# Designing a minibinder for a bacterial protein phosphatase 2C domain

How can a small protein hold a surface that is partly greasy, partly charged and partly exposed backbone? Each asks for different chemistry, because nonpolar groups favor burial, whereas buried polar groups need partners to replace water. That was the problem posed by this site on a bacterial protein phosphatase 2C domain-containing protein. Nothing was measured experimentally: all structures and binding effects were computational predictions.

Target sequence: MWSPVRSKQTQEAGGSRAARPFGPMQRLFGRPHSISTEVVLPERSAAATPASIQADYGTIVGTDVELRAASVRGLSHRADPGHVRQDSYAWATSDDRLFVAVADGVGSASHSQIGAWTATRAAVELLSSGLGDPRTLGRVVAARIGATARDLGLNPAALATTLTVAMVRIGDADAPWRVAVAEWGDSRASVFTPGEVVEGHPAWRRVTAETAAVLANDVPALPLHVEPTARGTAMLVPGDVLLVATDGIDAHLRAENPVGHGLGHSWTRPPSIAQFLCDVDFERVGARDDRTAVAMFRPARTGESDLVGGEK

Starting 65-residue binder: MKRSKKFKRFLKAVHALFLTDDDDGKYYFYDGGNLVEITKEEFEDIFLKLYEEAKNSFNFFNLDD

In silico complex, binder last:
Amino acid sequence: MWSPVRSKQTQEAGGSRAARPFGPMQRLFGRPHSISTEVVLPERSAAATPASIQADYGTIVGTDVELRAASVRGLSHRADPGHVRQDSYAWATSDDRLFVAVADGVGSASHSQIGAWTATRAAVELLSSGLGDPRTLGRVVAARIGATARDLGLNPAALATTLTVAMVRIGDADAPWRVAVAEWGDSRASVFTPGEVVEGHPAWRRVTAETAAVLANDVPALPLHVEPTARGTAMLVPGDVLLVATDGIDAHLRAENPVGHGLGHSWTRPPSIAQFLCDVDFERVGARDDRTAVAMFRPARTGESDLVGGEK
Amino acid sequence: MKRSKKFKRFLKAVHALFLTDDDDGKYYFYDGGNLVEITKEEFEDIFLKLYEEAKNSFNFFNLDD
């Protein structure tokens, strides 16, 4: 009476051939995986179990900015019913500001998915309420994670997560818009100008300053490490894309990586949410972690704003 | 007036880092997610330190500057 009839068929449908034959399932960069990857669900859904995919898309209210967001459970987690998606994203608007947060739950932390979810929600709530100081933000987010851990009877380290937040000040259609970013860990924000290249590669310009510490093995995480690990500012000009992403995406944006090249061609304009999901859930050898990307597309100049003599 | 709003928002956020227990008269502080007991003198010192650290960056995420 309790025999699962089709669990094996579901498992096999996600094979390496999914990128093309009967519709793209994933975007393939390089060789497909040489072994079958099993995708296993828990025995039942539960209110506290994060969905394997979260996605959002549309126009930010009161603006012409298009948002595409996706968070996808990585291959290393799909094969184990005990390993849920541990990434999170959130956004909020307040007046002429758009805030985005992404968080990457620390894999060794037993409840990091709760920490990641808590961090992104707390961050955008605090930012949209008008908090402007990143040091205070980190401390209050860490306190929120700590309070959640205490309610669960857990050590705060069990909810360890990274956090990256971005603010965009939405202004006149033909003016540069200010971007401000703060990071706790290795998730990044990058600005991309379609058509701009460095050494033949789309110029994914990190908003925060790159340091030699980017190669460090230990990644500071909330709640125990409350100081921002980096902060910076940039400008977003008409036609630009601001990408806020966990390392499952960001680590692949480098010049000699075909993922960064392919995304630079695909994300010149807002894709359909289905195509965005295929892009975020790309297949590449060694890319097994959760992936989260929030892309904000600023419209290109048209008509009067493209007129050189009318520049204001 | 803008500084008054920024300070009020800072104050509200910082108060979330502290708890008091009327039953035992003790003060507590969230330090890196851990809730630790502090003295009244430490409460005042921590608050002033947090303010001094924050005042140079109140405007990092704010549009008014």

In the starting model, the binder's first helix and a strand lay against the target helix bearing Arg139, Val140 and Ala143. Its second helix and tail followed the target loop around Gly132 and reached the neighboring strands. A script chose the mutations, and each variant was built from and compared with the current lead, initially this starting design.

## F58Y and F60W

Predicted affinity for the F58Y/F60W variant fell sharply. In the binder's second helix, Phe58 had only grazed the target, while Phe60 had packed against target Pro134, Ala180, Val181 and Arg231 through Thr233. The variant had no reliable modelled placement. Tryptophan's double ring may have been too bulky there, although F58Y could also have contributed.

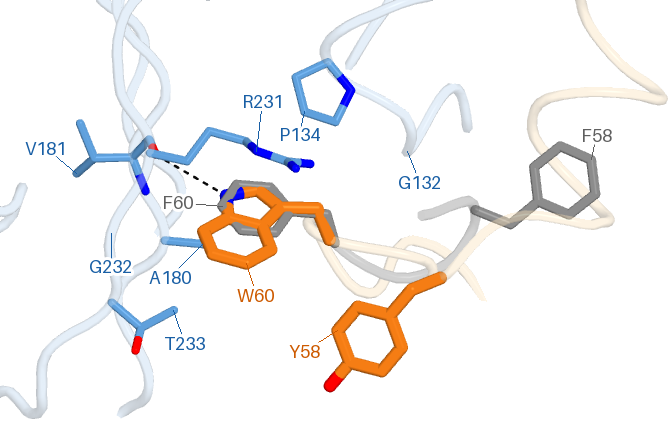
F60W and F58Y with target Gly132, Pro134, Ala180, Val181 and Arg231 through Thr233, showing old side chains in gray, new ones in orange and target residues in blue. Each close-up shows one of several predicted models, with close polar atoms joined by dashes; a bond that most other predictions lack is treated as absent in the text.

## L35F and L63I

The modelled grip of the L35F/L63I variant loosened greatly. On the binder's third strand, Leu35 had brushed target Arg150, but Phe35 found no steady partner. In the tail, Leu63 had packed on target Met167, whereas Ile63 lay against target Arg178 and hydrogen-bonded through its backbone to target Arg97. Binder Arg9 also lost a hydrogen bond. These mixed changes did not clearly explain so large a decline.

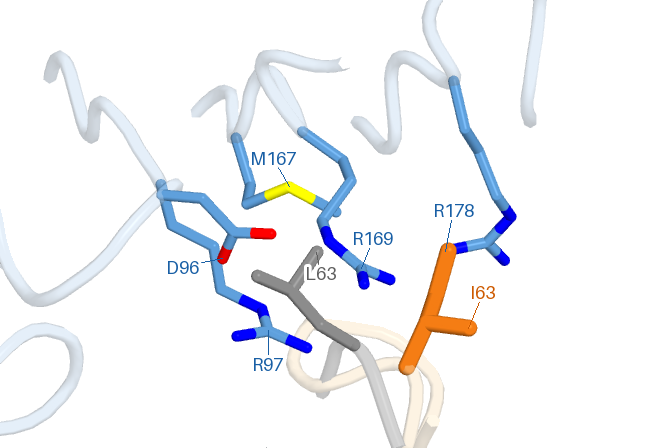
L63I with target Asp96, Arg97, Met167, Arg169 and Arg178.

## E53L and F61S

Together, E53L and F61S were expected to weaken the complex severely. Glu53, in the binder's second helix, had formed a salt bridge with target Arg139. Phe61, just past that helix, had nestled among target Leu127, Pro134, Val165, Met167 and Ala180. No trustworthy binding geometry emerged. Leucine cannot pair with a charge and serine cannot fill a ring's space, so either loss could have mattered.

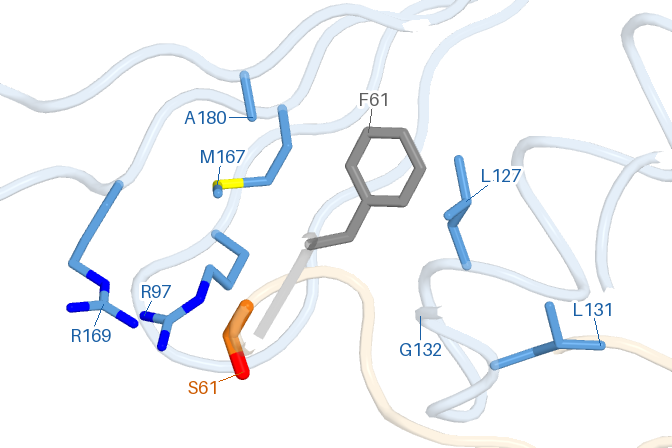
F61S with target Arg97, Leu127, Leu131, Gly132, Met167, Arg169 and Ala180.

## R9N and F60Y

Predicted affinity for the R9N/F60Y variant went up. In the binder's first helix, Arg9 had hydrogen-bonded to the backbone of target Ser129, and Asn9 bonded to that of Gly130 instead. Binder Tyr60 kept much of phenylalanine's packing and added hydrogen bonds to the backbone of target Val181 and Gly232.

A hydroxyl on the ring plausibly suited a nonpolar patch edged by backbone groups, though the two mutations were not tested separately. This variant became the current lead.

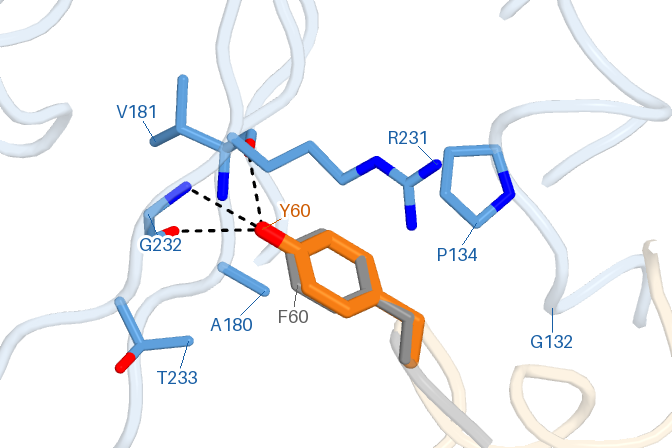
F60Y with target Gly132, Pro134, Ala180, Val181 and Arg231 through Thr233.

## L35A and A54R

The computed grip of the L35A/A54R variant slackened considerably. In the current lead, binder Leu35 packed on target Arg150, and Ala54, in the second helix, packed on target Asp133. Neither replacement held a steady contact. Alanine was probably too short at position 35, and Arg54 formed no salt bridge despite the nearby aspartate. Opposite charges still need suitable geometry to pair.

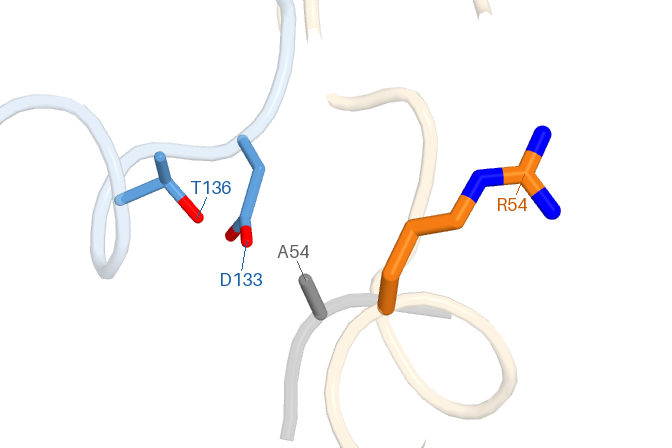
A54R with target Asp133 and Thr136.

## A54G and S57N

The A54G/S57N pair was expected to destabilize the complex substantially. Both positions, about a turn apart on the binder's second helix, had packed on target Asp133. Asn57 now hydrogen-bonded to it, but Gly54 scarcely reached it. The binder shifted, and its Asn9 and Phe10 lost their contacts with target Gly130 and Thr136, respectively. Glycine removes a methyl group and tends to destabilize helices, which may have outweighed the new bond.

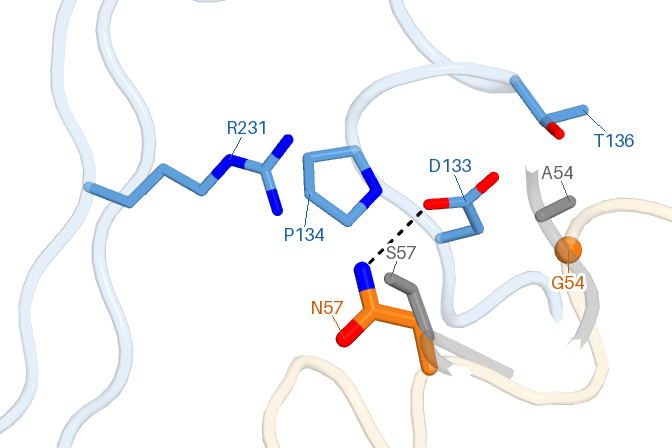
S57N and A54G with target Asp133, Pro134, Thr136 and Arg231.

## N9H and A54K

Predicted affinity for the N9H/A54K variant dropped steeply. Binder His9 still packed on target Gly130, with the hydrogen bond moving from that residue's backbone to Ser129. Binder Lys54 lost alanine's contact with target Asp133 and gained no lasting substitute. The resemblance to Arg54 suggested that long, positive side chains fitted poorly here, although neither was tested alone.

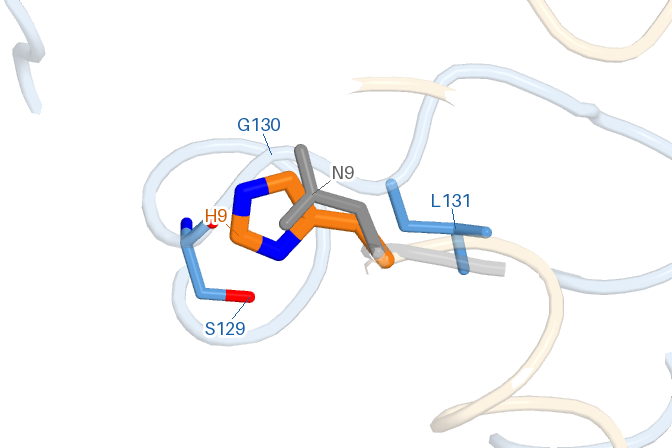
N9H with target Ser129, Gly130 and Leu131.

## N9F and G33K

The predicted hold of the N9F/G33K variant became much looser. Binder Asn9 had hydrogen-bonded to the backbone of target Gly130, and Gly33, in a binder loop, had skimmed target Ala142, Gly146, Pro156 and Pro223. The variant could not be placed with confidence. Phenylalanine's side chain cannot make that hydrogen bond, and lysine might have crowded or strained the loop. The current lead stayed in place.

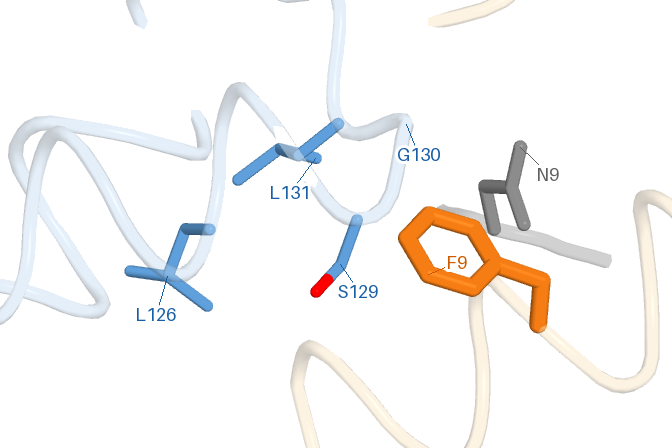
N9F with target Leu126, Ser129, Gly130 and Leu131.

## F10Q and A16M

F10Q with A16M was expected to strengthen the complex. Both lay in the binder's first helix. Phe10 had packed on target Thr136, whereas Gln10 packed on target Leu131 and hydrogen-bonded to the backbone of Gly132. Binder Met16 packed on target Val140, which alanine had hardly reached. Binder Met1 and Lys6 also engaged target Asp95, while Asn9 and Ala13 lost contacts.

An amide facing exposed backbone and a longer nonpolar chain facing valine both made chemical sense, so the credit could not be divided. Both were carried into the new current lead.

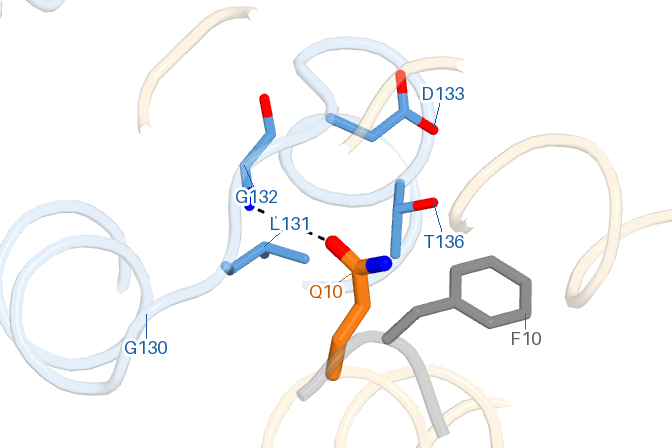
F10Q with target Gly130, Leu131, Gly132, Asp133 and Thr136.

## L35F and E53K

Predicted affinity for the L35F/E53K variant declined heavily. Binder Leu35 had packed on target Arg150, and Glu53 by now formed salt bridges with target Arg135 and Arg139. The variant yielded no dependable model of the complex. Lysine beside these arginines would presumably turn attraction into repulsion, but L35F had appeared in an earlier poor variant and might have shared responsibility.

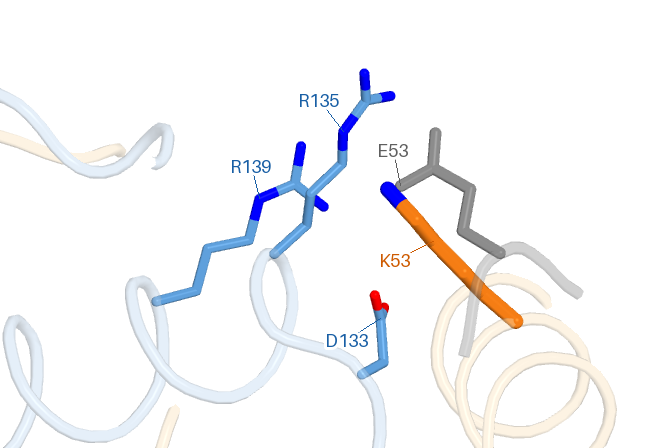
E53K with target Asp133, Arg135 and Arg139.

## L50Y and L63Y

The modelled grip of the L50Y/L63Y variant tightened. Tyr50, in the binder's second helix, packed on target Arg139 as leucine had. In the tail, Tyr63 kept the packing on target Arg178 and the backbone hydrogen bond to Arg97, but lost the one to Arg169. Aromatic rings can lie favorably against arginine's flat, charged end, although the contacts alone did not explain the gain. This variant became the current lead.

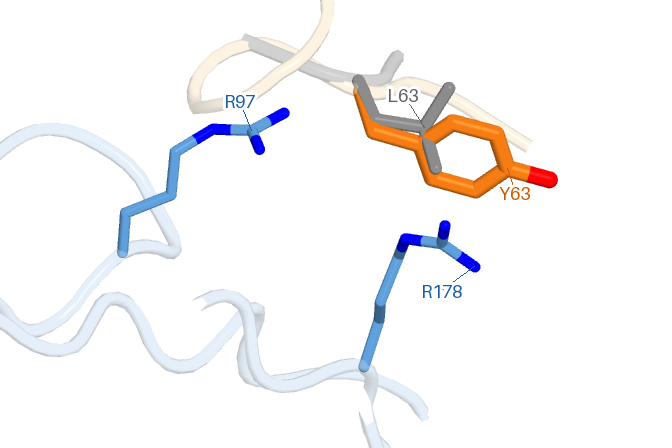
L63Y with target Arg97 and Arg178.

## A13H and V14S

A13H combined with V14S was expected to leave the complex far weaker. In the binder's first helix, Ala13 had lightly touched target Leu126, Leu131, Thr136 and Val140, and Val14 had just reached Thr136. No convincing bound arrangement was found. Histidine may have been too large and polar for those surroundings, or serine may have undermined the binder's own packing.

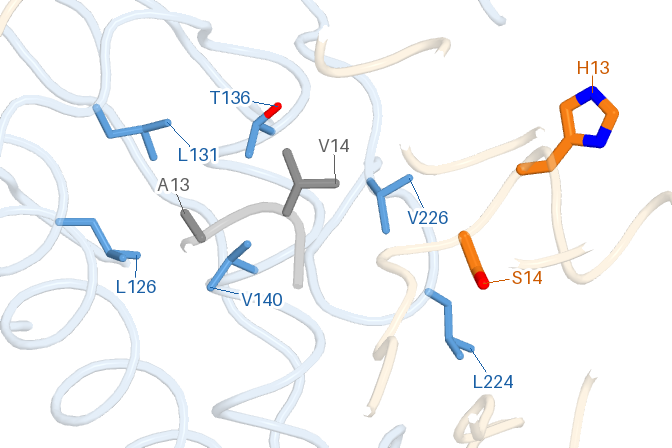
A13H and V14S, laid onto the earlier design's pose, with target Leu126, Leu131, Thr136, Val140, Leu224 and Val226.

## Y50L and S57N

Predicted affinity for the Y50L/S57N variant stayed about the same. Binder Leu50 packed on target Arg139 as tyrosine had, and Asn57 packed on target Asp133 as serine had. Unless opposing effects cancelled, both positions tolerated these exchanges. That pointed tentatively to L63Y in the earlier gain and to A54G in the earlier A54G/S57N decline. The current lead was retained.

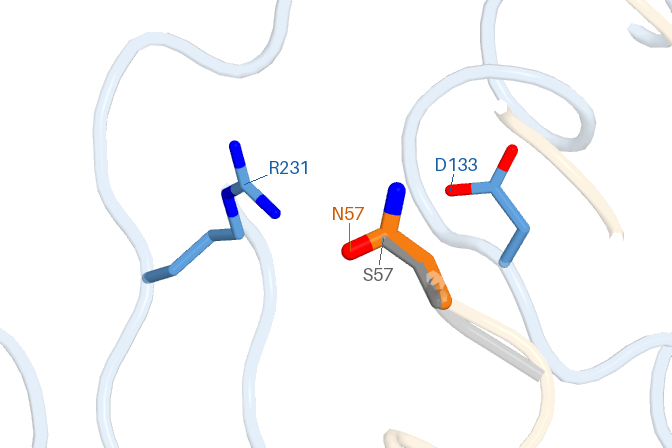
S57N with target Asp133 and Arg231.

## S57I and F61I

The computed grip of the S57I/F61I variant loosened drastically. Binder Ser57 had rested on target Asp133, and Phe61 had filled the nonpolar patch around target Leu127, Val165 and Met167. The variant's position on the target was left uncertain. Branched isoleucine probably matched the flat ring's space poorly, and at position 57 it could also have hindered the aspartate's hydration.

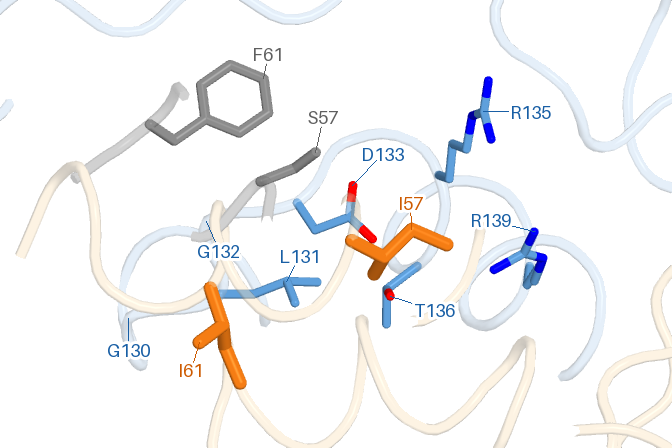
F61I and S57I, laid onto the earlier design's pose, with target Gly130 through Asp133, Arg135, Thr136 and Arg139.

## The resulting design

The best design overall was the L50Y/L63Y variant, which also carried R9N, F60Y, F10Q and A16M. Its predicted binding was far better than that of the start, and its interface was modelled with confidence.

Final binder sequence: MKRSKKFKNQLKAVHMLFLTDDDDGKYYFYDGGNLVEITKEEFEDIFLKYYEEAKNSFNYFNYDD

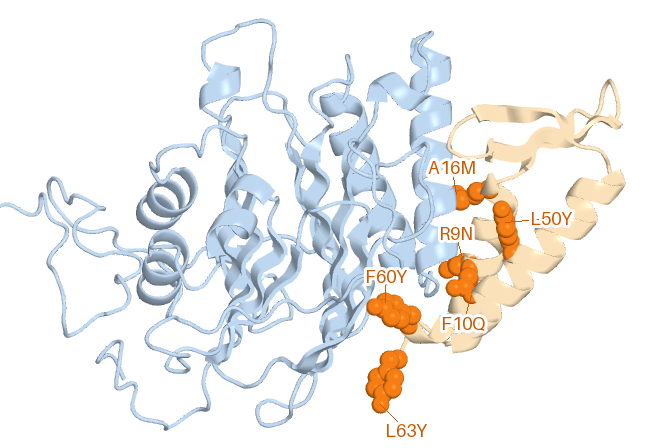
The whole final complex, with the target in pale blue, the binder in pale orange and side chains differing from the start as orange spheres.

## What this target wanted from a binder

Because mutations always came in pairs, these preferences remained inferences. The predictions favored aromatic side chains at the center of the binder's interface: Phe61 in the nonpolar patch, and Tyr60 where a hydroxyl could reach target backbone. They favored Glu53 facing target Arg135 and Arg139, and small Ala54 against target Asp133.

Along the binder's first helix, they favored amides at positions 9 and 10 beside the target's Ser129 to Asp133 stretch, with Met16 and Leu17 covering target Val140. Binder Leu35 and Tyr63 suited target Arg150 and Arg178, and the acidic binder residues Asp64 and Asp65 complemented target Arg97 and Arg169. Binder position 50 appeared to accept leucine or tyrosine, and position 57 serine or asparagine.

The predictions argued against losing the binder's ring at 61 or its negative charge at 53, and against replacing Ala54 or Leu35. They also warned against tryptophan at 60 and added bulk at 13 or 33, where even light contact did not guarantee spare room.